Client: Which surface of SH3 domain-binding glutamic acid-rich-like protein 2 does this 82-residue minibinder cover?

The target: MVIRVFIASSSGFVAIKKKQQDVVRFLEANKIEFEEVDITMSEEQRQWMYKNVPPEKKPTQGNPLPPQIFNGDRYCGDYDSFFESKESNTVFSFLGLKPRLASKAEP

The starting binder: NSPSEETRREMRDDGREVIRRYLESKEFDPNDTFEQVLEKVLGKEEAKHRIEFLRIFGGDYAPEYMDEMEREYRAELRRYLQ

Predicted structure:
């Protein structure tokens, strides 16, 4: 399954842009295969994202904000979950990927 | 705890930065609304993107955000003019 990162290419907010970039740059740096899904350009993909974020993860007001991360159809999380997974050294588990050589330390 | 609350705070900080830039400019007009401030600071295209993004993702949060930013802009404008 391929990691999919749902992003808004024209959000007008620096905070959103930076969070999207942080996810993408991490995946690139770790050579993790992924696709960017631009939900500004596709109503269909945007509605799919809204439907497939679990109800308990949806905001009380408005719709889920990008970035949203999936592995195939499996919801991984939003930026805050991604950031927490990096802090706890569980990011590969968060993405549904096998850990790299069972060690959290890398050269 | 709510991840959306941190993101909302960051979006408000973005709005406050726009207000700061506007009031530091030589071209501010006391009659401008916050939407007009967005256009003048960001340009029409980028302001349109922000407004569209809020409409798409904000739902009922979008009017709350715009009302809050308008109130903050008016408060800062009053301080600046004193």
């Amino acid at each position: 399954m391929v990691i999919r990162v749902f992003i808004a290419s024209s959000s007008g907010f620096v905070a959103i842009k930076k969070k999207q970039q942080d996810v993408v740059r991490f995946l690139e740096a770790n050579k993790i295969e992924f696709e960017e899904v631009d939900i500004t350009m596709s109503e269909e993909q945007r509605q799919w994202m809204y439907k497939n974020v679990p109800p308990e993860k949806k905001p009380t007001q408005g719709n889920p904000l990008p970035p949203q991360i999936f592995n195939g159809d499996r919801y991984c999380g939003d930026y805050d979950s991604f950031f927490e997974s990096k802090e706890s050294n569980t990011v590969f588990s968060f993405l549904g990927l096998k850990p790299r050589l069972a060690s959290k330390a890398e050269p | 705890n709510s991840p959306s609350e941190e993101t909302r705070r960051e979006m408000r900080d973005d709005g406050r930065e726009v207000i700061r830039r506007y009031l530091e400019s030589k071209e501010f007009d006391p009659n401008d609304t916050f939407e007009q401030v967005l256009e003048k600071v960001l340009g029409k295209e980028e302001a349109k993107h922000r407004i569209e993004f809020l409409r798409i993702f904000g739902g009922d949060y979008a009017p709350e955000y715009m009302d809050e930013m308008e109130r903050e802009y008016r408060a800062e404008l009053r301080r600046y003019l004193q």

Consultant: It covers a largely hydrophobic patch formed by the target's Ala8, Phe13, Ile16, Ile39, Leu65 and Pro66, bordered by Lys19, Arg46, Tyr50 and the loop carrying Gln61 and Asn63. The binder's third helix sets Phe53 and Phe57 on the patch, with its first helix alongside. Nothing here comes from an assay: both the structures and the effects on binding are computed.

Client: Suppose someone swaps in Y65W on the binder. Would that be an upgrade for binding?

Consultant: No, a predicted downgrade. Tyr65, on the fourth helix, rests against the target's Phe13. With tryptophan, the binder cannot be placed reliably, so perhaps the larger ring does not fit there.

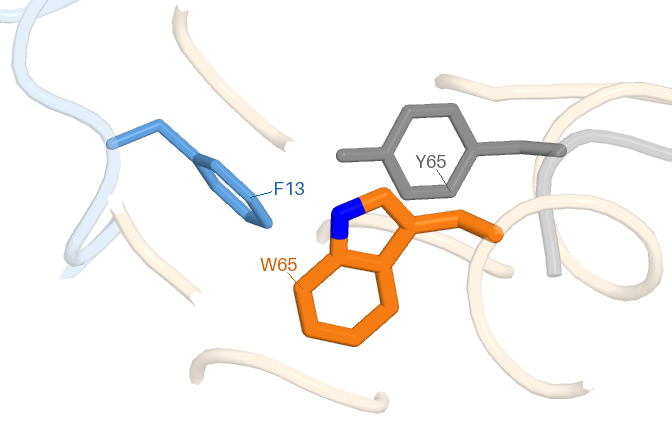
Y65W beside the target's Phe13, with the old side chain gray, the new one orange and target residues blue. Dashes in these pictures mark polar contacts in a single prediction; the discussion ignores those that don't recur across predictions.

Client: D14M: good idea or bad idea for binding?

Consultant: Bad idea; predicted binding drops sharply. Asp14, on the first helix, only grazes the target's Phe13 and Val14, yet the mutant has no dependable binding position. Such light contact does not explain so large a loss. One possibility is that aspartate suits the exposed backbone NH groups where a target helix begins, which methionine cannot satisfy.

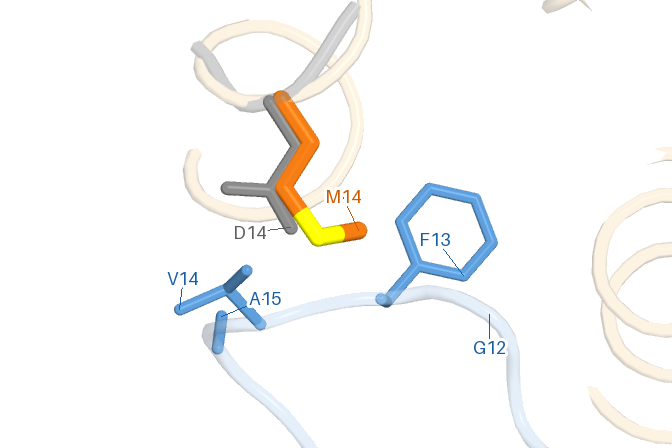
D14M overlaid on the earlier pose, with the target's Gly12, Phe13, Val14 and Ala15.

Client: What's the effect of I56P on binding?

Consultant: Negative, and strongly so in the prediction. Ile56 leans on the target's Arg46, and its backbone hydrogen-bonds to the target's Tyr50. With proline, no convincing complex emerges. Proline lacks a backbone NH and may distort the third helix right beside the binder's Phe57.

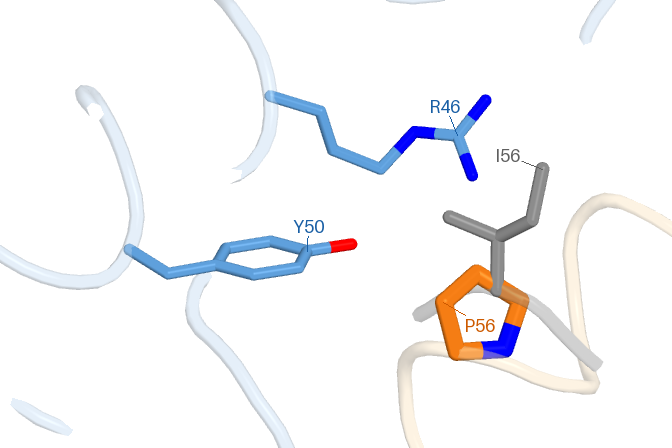
I56P with the target's Arg46 and Tyr50.

Client: Suppose the replacement is T7V. Is that an upgrade?

Consultant: No, a modelled downgrade. Thr7, on the first helix, hydrogen-bonds to the target's Lys19 and touches its Leu65. The mutant's placement is uncertain. Valine has a similar shape but no hydroxyl, which suggests the polar group matters in this design.

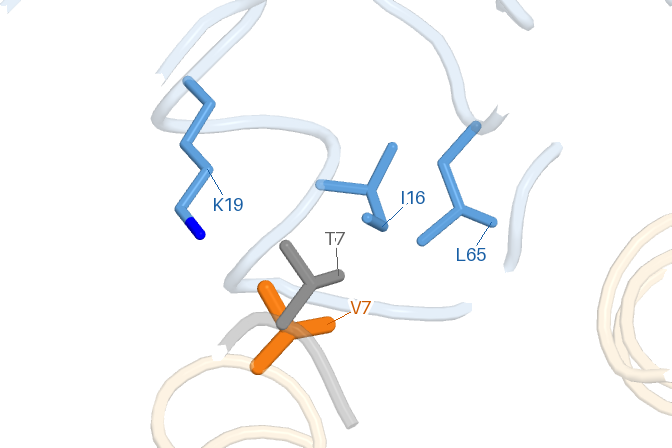
T7V with the target's Ile16, Lys19 and Leu65.

Client: And E10F, good idea or bad?

Consultant: Bad idea; binding is expected to fall. Glu10, on the first helix, lies against the target's Ala15 and forms a salt bridge with its Lys19. Phenylalanine cannot make that charge pair, which may be why the mutant finds no clear docking position.

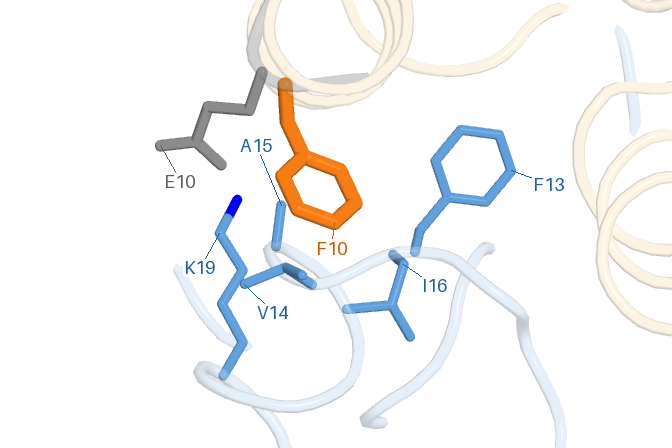
E10F overlaid on the earlier pose, near the target's Phe13, Ala15 and Lys19.

Client: What does E10A do to binding?

Consultant: Negative, by prediction, and again the complex is poorly defined. Since a small side chain and a bulky one both do worse, the likely common cause is losing the charge that pairs with the target's Lys19.

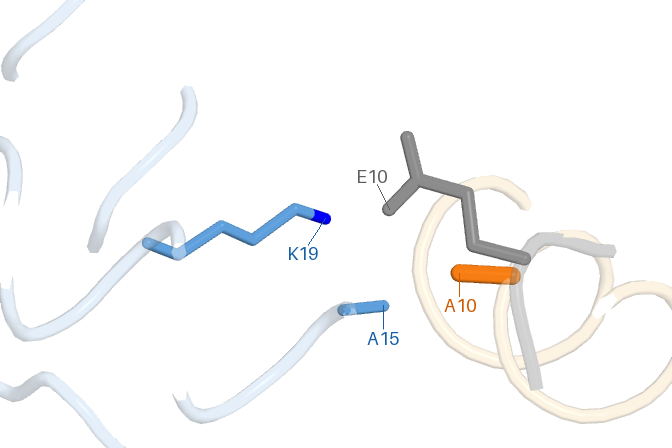
E10A overlaid on the earlier pose, with the target's Ala15 and Lys19.

Client: Would swapping in I51V be an upgrade?

Consultant: No, more of a wash in the model. Neither side chain at this third-helix position keeps a contact with the target. Elsewhere, the binder's Pro3 and Arg8 stop resting on the target's Asp80 and Gln61, respectively, at no evident cost.

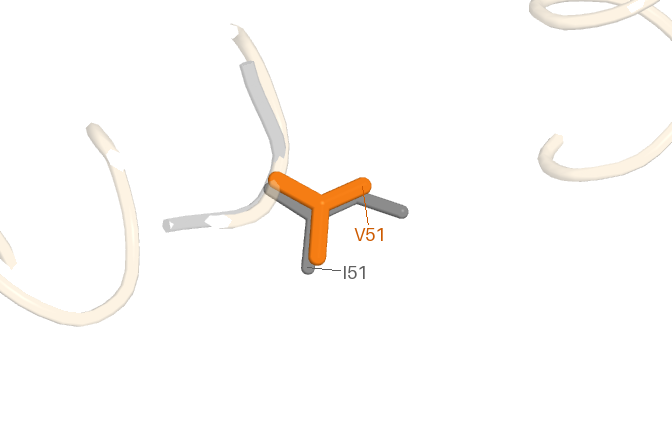
I51V, with no target residue near enough to draw.

Client: Is R8S a good idea or a bad one?

Consultant: Neither, really. Predicted binding holds steady. Arg8, on the first helix, lies along the target's Gln61 and hydrogen-bonds to its side chain and backbone. Serine gives all that up. Such bonds may be worth little when water can take their place.

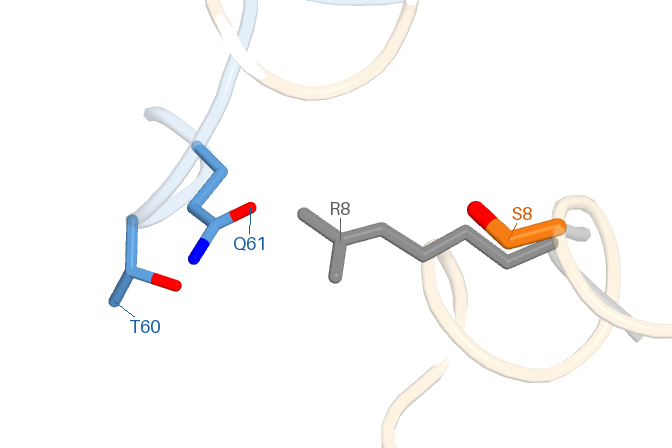
R8S with the target's Thr60 and Gln61.

Client: What's the effect of R50S?

Consultant: Negative, as computed. Arg50, on the third helix, hydrogen-bonds to the backbone of the target's Gly12 and covers both Gly12 and Phe13. Serine bonds to the target backbone at Ser11 and Gly12 but loses the packing, probably because it is too short. Contacts also shift elsewhere, so that may not be the whole cause.

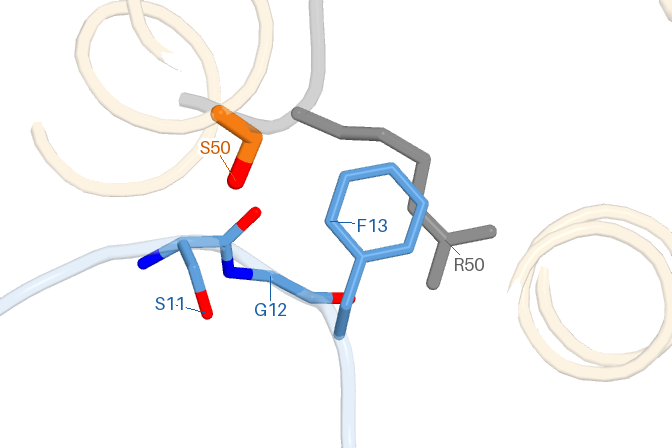
R50S with the target's Ser11, Gly12 and Phe13.

Client: Suppose I56S goes in. An upgrade?

Consultant: No, a predicted downgrade, with no trustworthy bound arrangement. Serine probably cannot replace isoleucine's contact with the target's Arg46, and it favors helices less. The starting design remains the current lead.

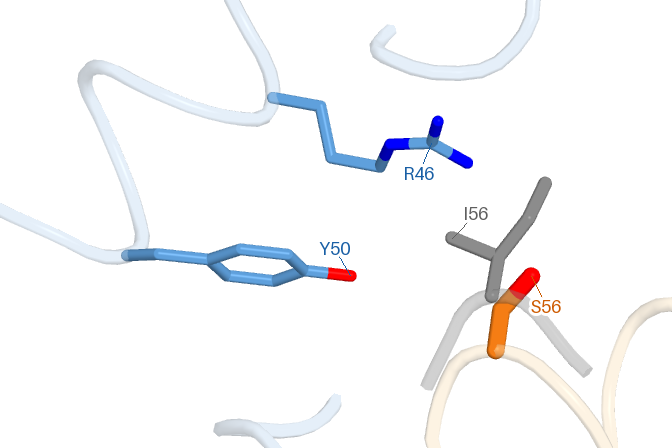
I56S with the target's Arg46 and Tyr50.

Client: I56E: good idea or bad idea?

Consultant: Good idea; predicted affinity rises. Where isoleucine simply leans on the target's Arg46, glutamate forms a salt bridge with it. Glu56 also sits against the target's Tyr50 and hydrogen-bonds to both Tyr50 and Asn63. This polar edge seems to suit a long, acidic side chain, even though the binder's Thr7 loses its contacts with the target's Lys19 and Leu65. This mutant becomes the current lead.

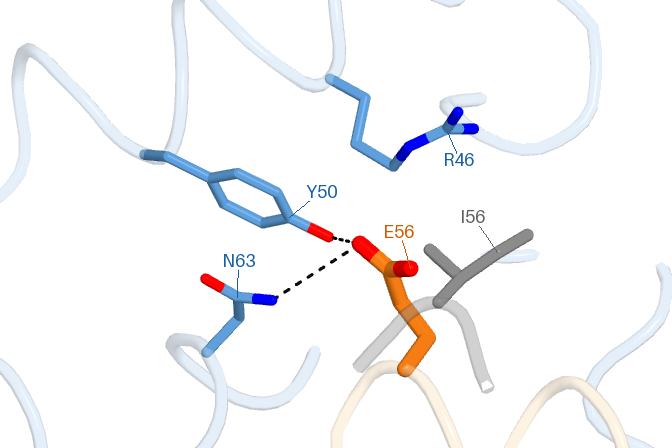
I56E with the target's Arg46, Tyr50 and Asn63.

Client: What's the effect of adding E46G?

Consultant: Neutral, in the prediction. The binder's Glu46, on the third helix, forms a salt bridge with the target's Lys17, whereas glycine only brushes its Gly12. Either that bridge adds little or new contacts elsewhere compensate, such as the binder's Met11 against the target's Ile16. The replacement is not kept.

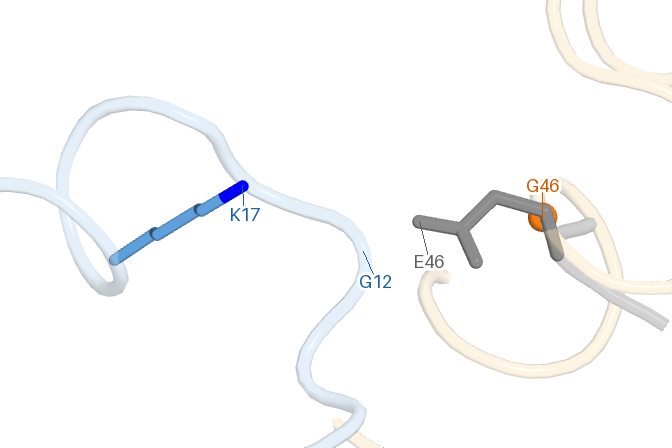
E46G with the target's Gly12 and Lys17.

Client: Suppose someone makes E56Q in the current lead. Would that be an upgrade?

Consultant: No, a computed downgrade. Glutamine keeps only the backbone hydrogen bond to the target's Asn63, losing the salt bridge to Arg46 and the contacts with Tyr50. It is nearly the same size as glutamate, so the charge is probably what holds this network together.

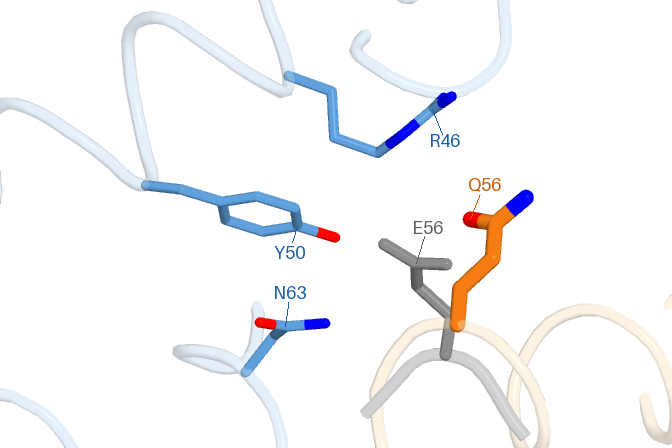
E56Q with the target's Arg46, Tyr50 and Asn63.

Client: How about N1L, good idea or bad?

Consultant: Bad idea; modelled binding drops. Asn1, at the binder's tip, touches the target's Pro59 and hydrogen-bonds to the backbone and side chain of its Thr60. Leucine's side chain cannot form those bonds and makes no lasting contact, suggesting that this loop prefers a polar partner.

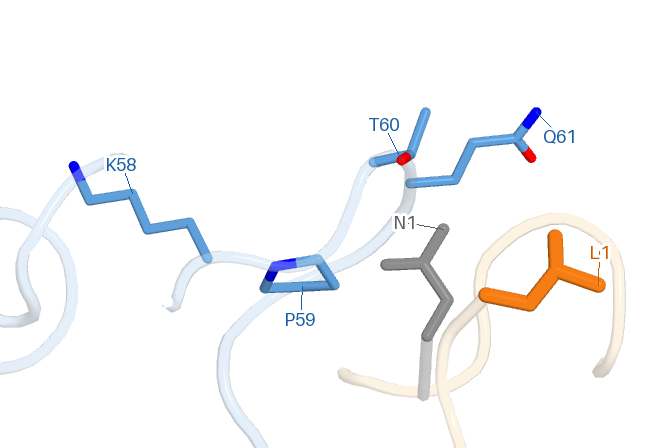
N1L with the target's Lys58, Pro59, Thr60 and Gln61.

Client: What's the effect of H49N on binding?

Consultant: Positive, as predicted. Histidine and asparagine at this third-helix position both rest on the target's Ser10, and the binder's Asn1 loses a hydrogen bond to the target's Thr60, so the contacts do not explain the gain. The current lead is now H49N+I56E.

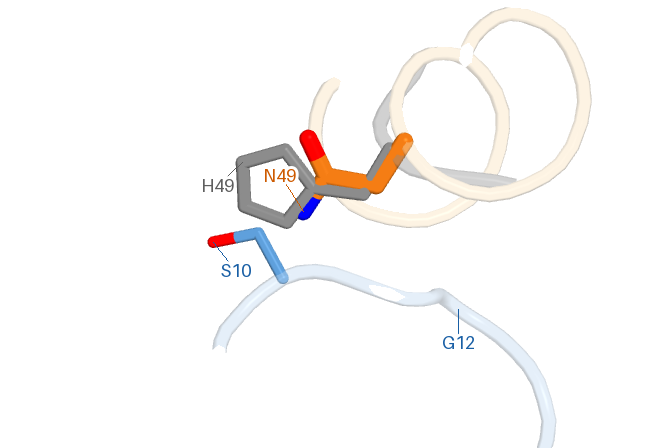
H49N with the target's Ser10 and Gly12.

Client: Suppose R50Q is swapped in. Would that be an upgrade?

Consultant: Yes, a large predicted upgrade, and it is kept. Like arginine, glutamine hydrogen-bonds to the backbone of the target's Gly12 and covers Gly12 and Phe13. The binder's Glu46 now also settles against Gly12. So small a change in contacts hardly accounts for the gain. Glutamine may preserve the packing that serine loses while shedding a charge and some flexibility, though the two replacements are made in different backgrounds.

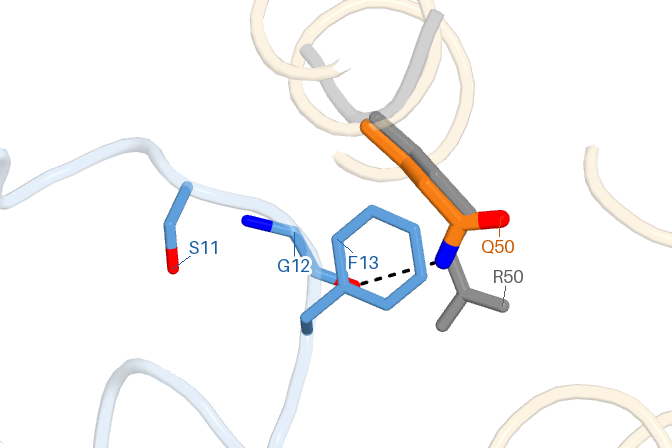
R50Q with the target's Ser11, Gly12 and Phe13.

Client: Which design comes out best overall?

Consultant: H49N+R50Q+I56E, which is predicted to bind far better than the start and has a confidently modelled interface.

Its sequence: NSPSEETRREMRDDGREVIRRYLESKEFDPNDTFEQVLEKVLGKEEAKNQIEFLREFGGDYAPEYMDEMEREYRAELRRYLQ

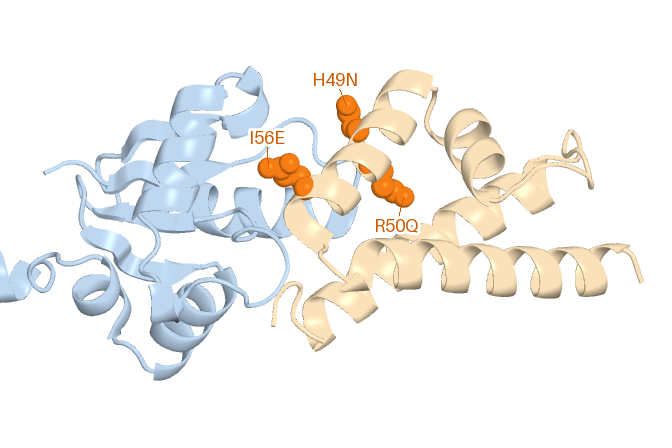
The final complex, with the target pale blue, the binder pale orange and the side chains of H49N+R50Q+I56E as orange spheres.

Client: So what does this target want from a binder?

Consultant: The predictions favor a hydrophobic center with well-matched polar edges. The binder's Phe53 and Phe57 cover the patch around the target's Leu65 and Pro66, while its Met11, Leu54 and Tyr65 gather around the target's Phe13. Of these five, only Tyr65 is varied, so the case for the others rests on contacts alone.

At the edges, they favor glutamate at binder position 56, facing the target's Arg46, Tyr50 and Asn63; glutamine at 50, over its Gly12 and Phe13; and asparagine at 49, beside its Ser10. They also favor keeping the binder's polar Asn1 and Thr7, its acidic Glu10 opposite the target's Lys19, and its Asp14, which in the final complex hydrogen-bonds to the target backbone at Val14 and Ala15. Binder positions 8, 46 and 51 tolerate the smaller residues tried, so a visible hydrogen bond or salt bridge is not always needed.

The predictions argue most strongly against proline at 56 and methionine at 14. They also disfavor serine at 50 or 56, trading Glu56 for glutamine, tryptophan at 65, and nonpolar replacements at 1, 7 or 10.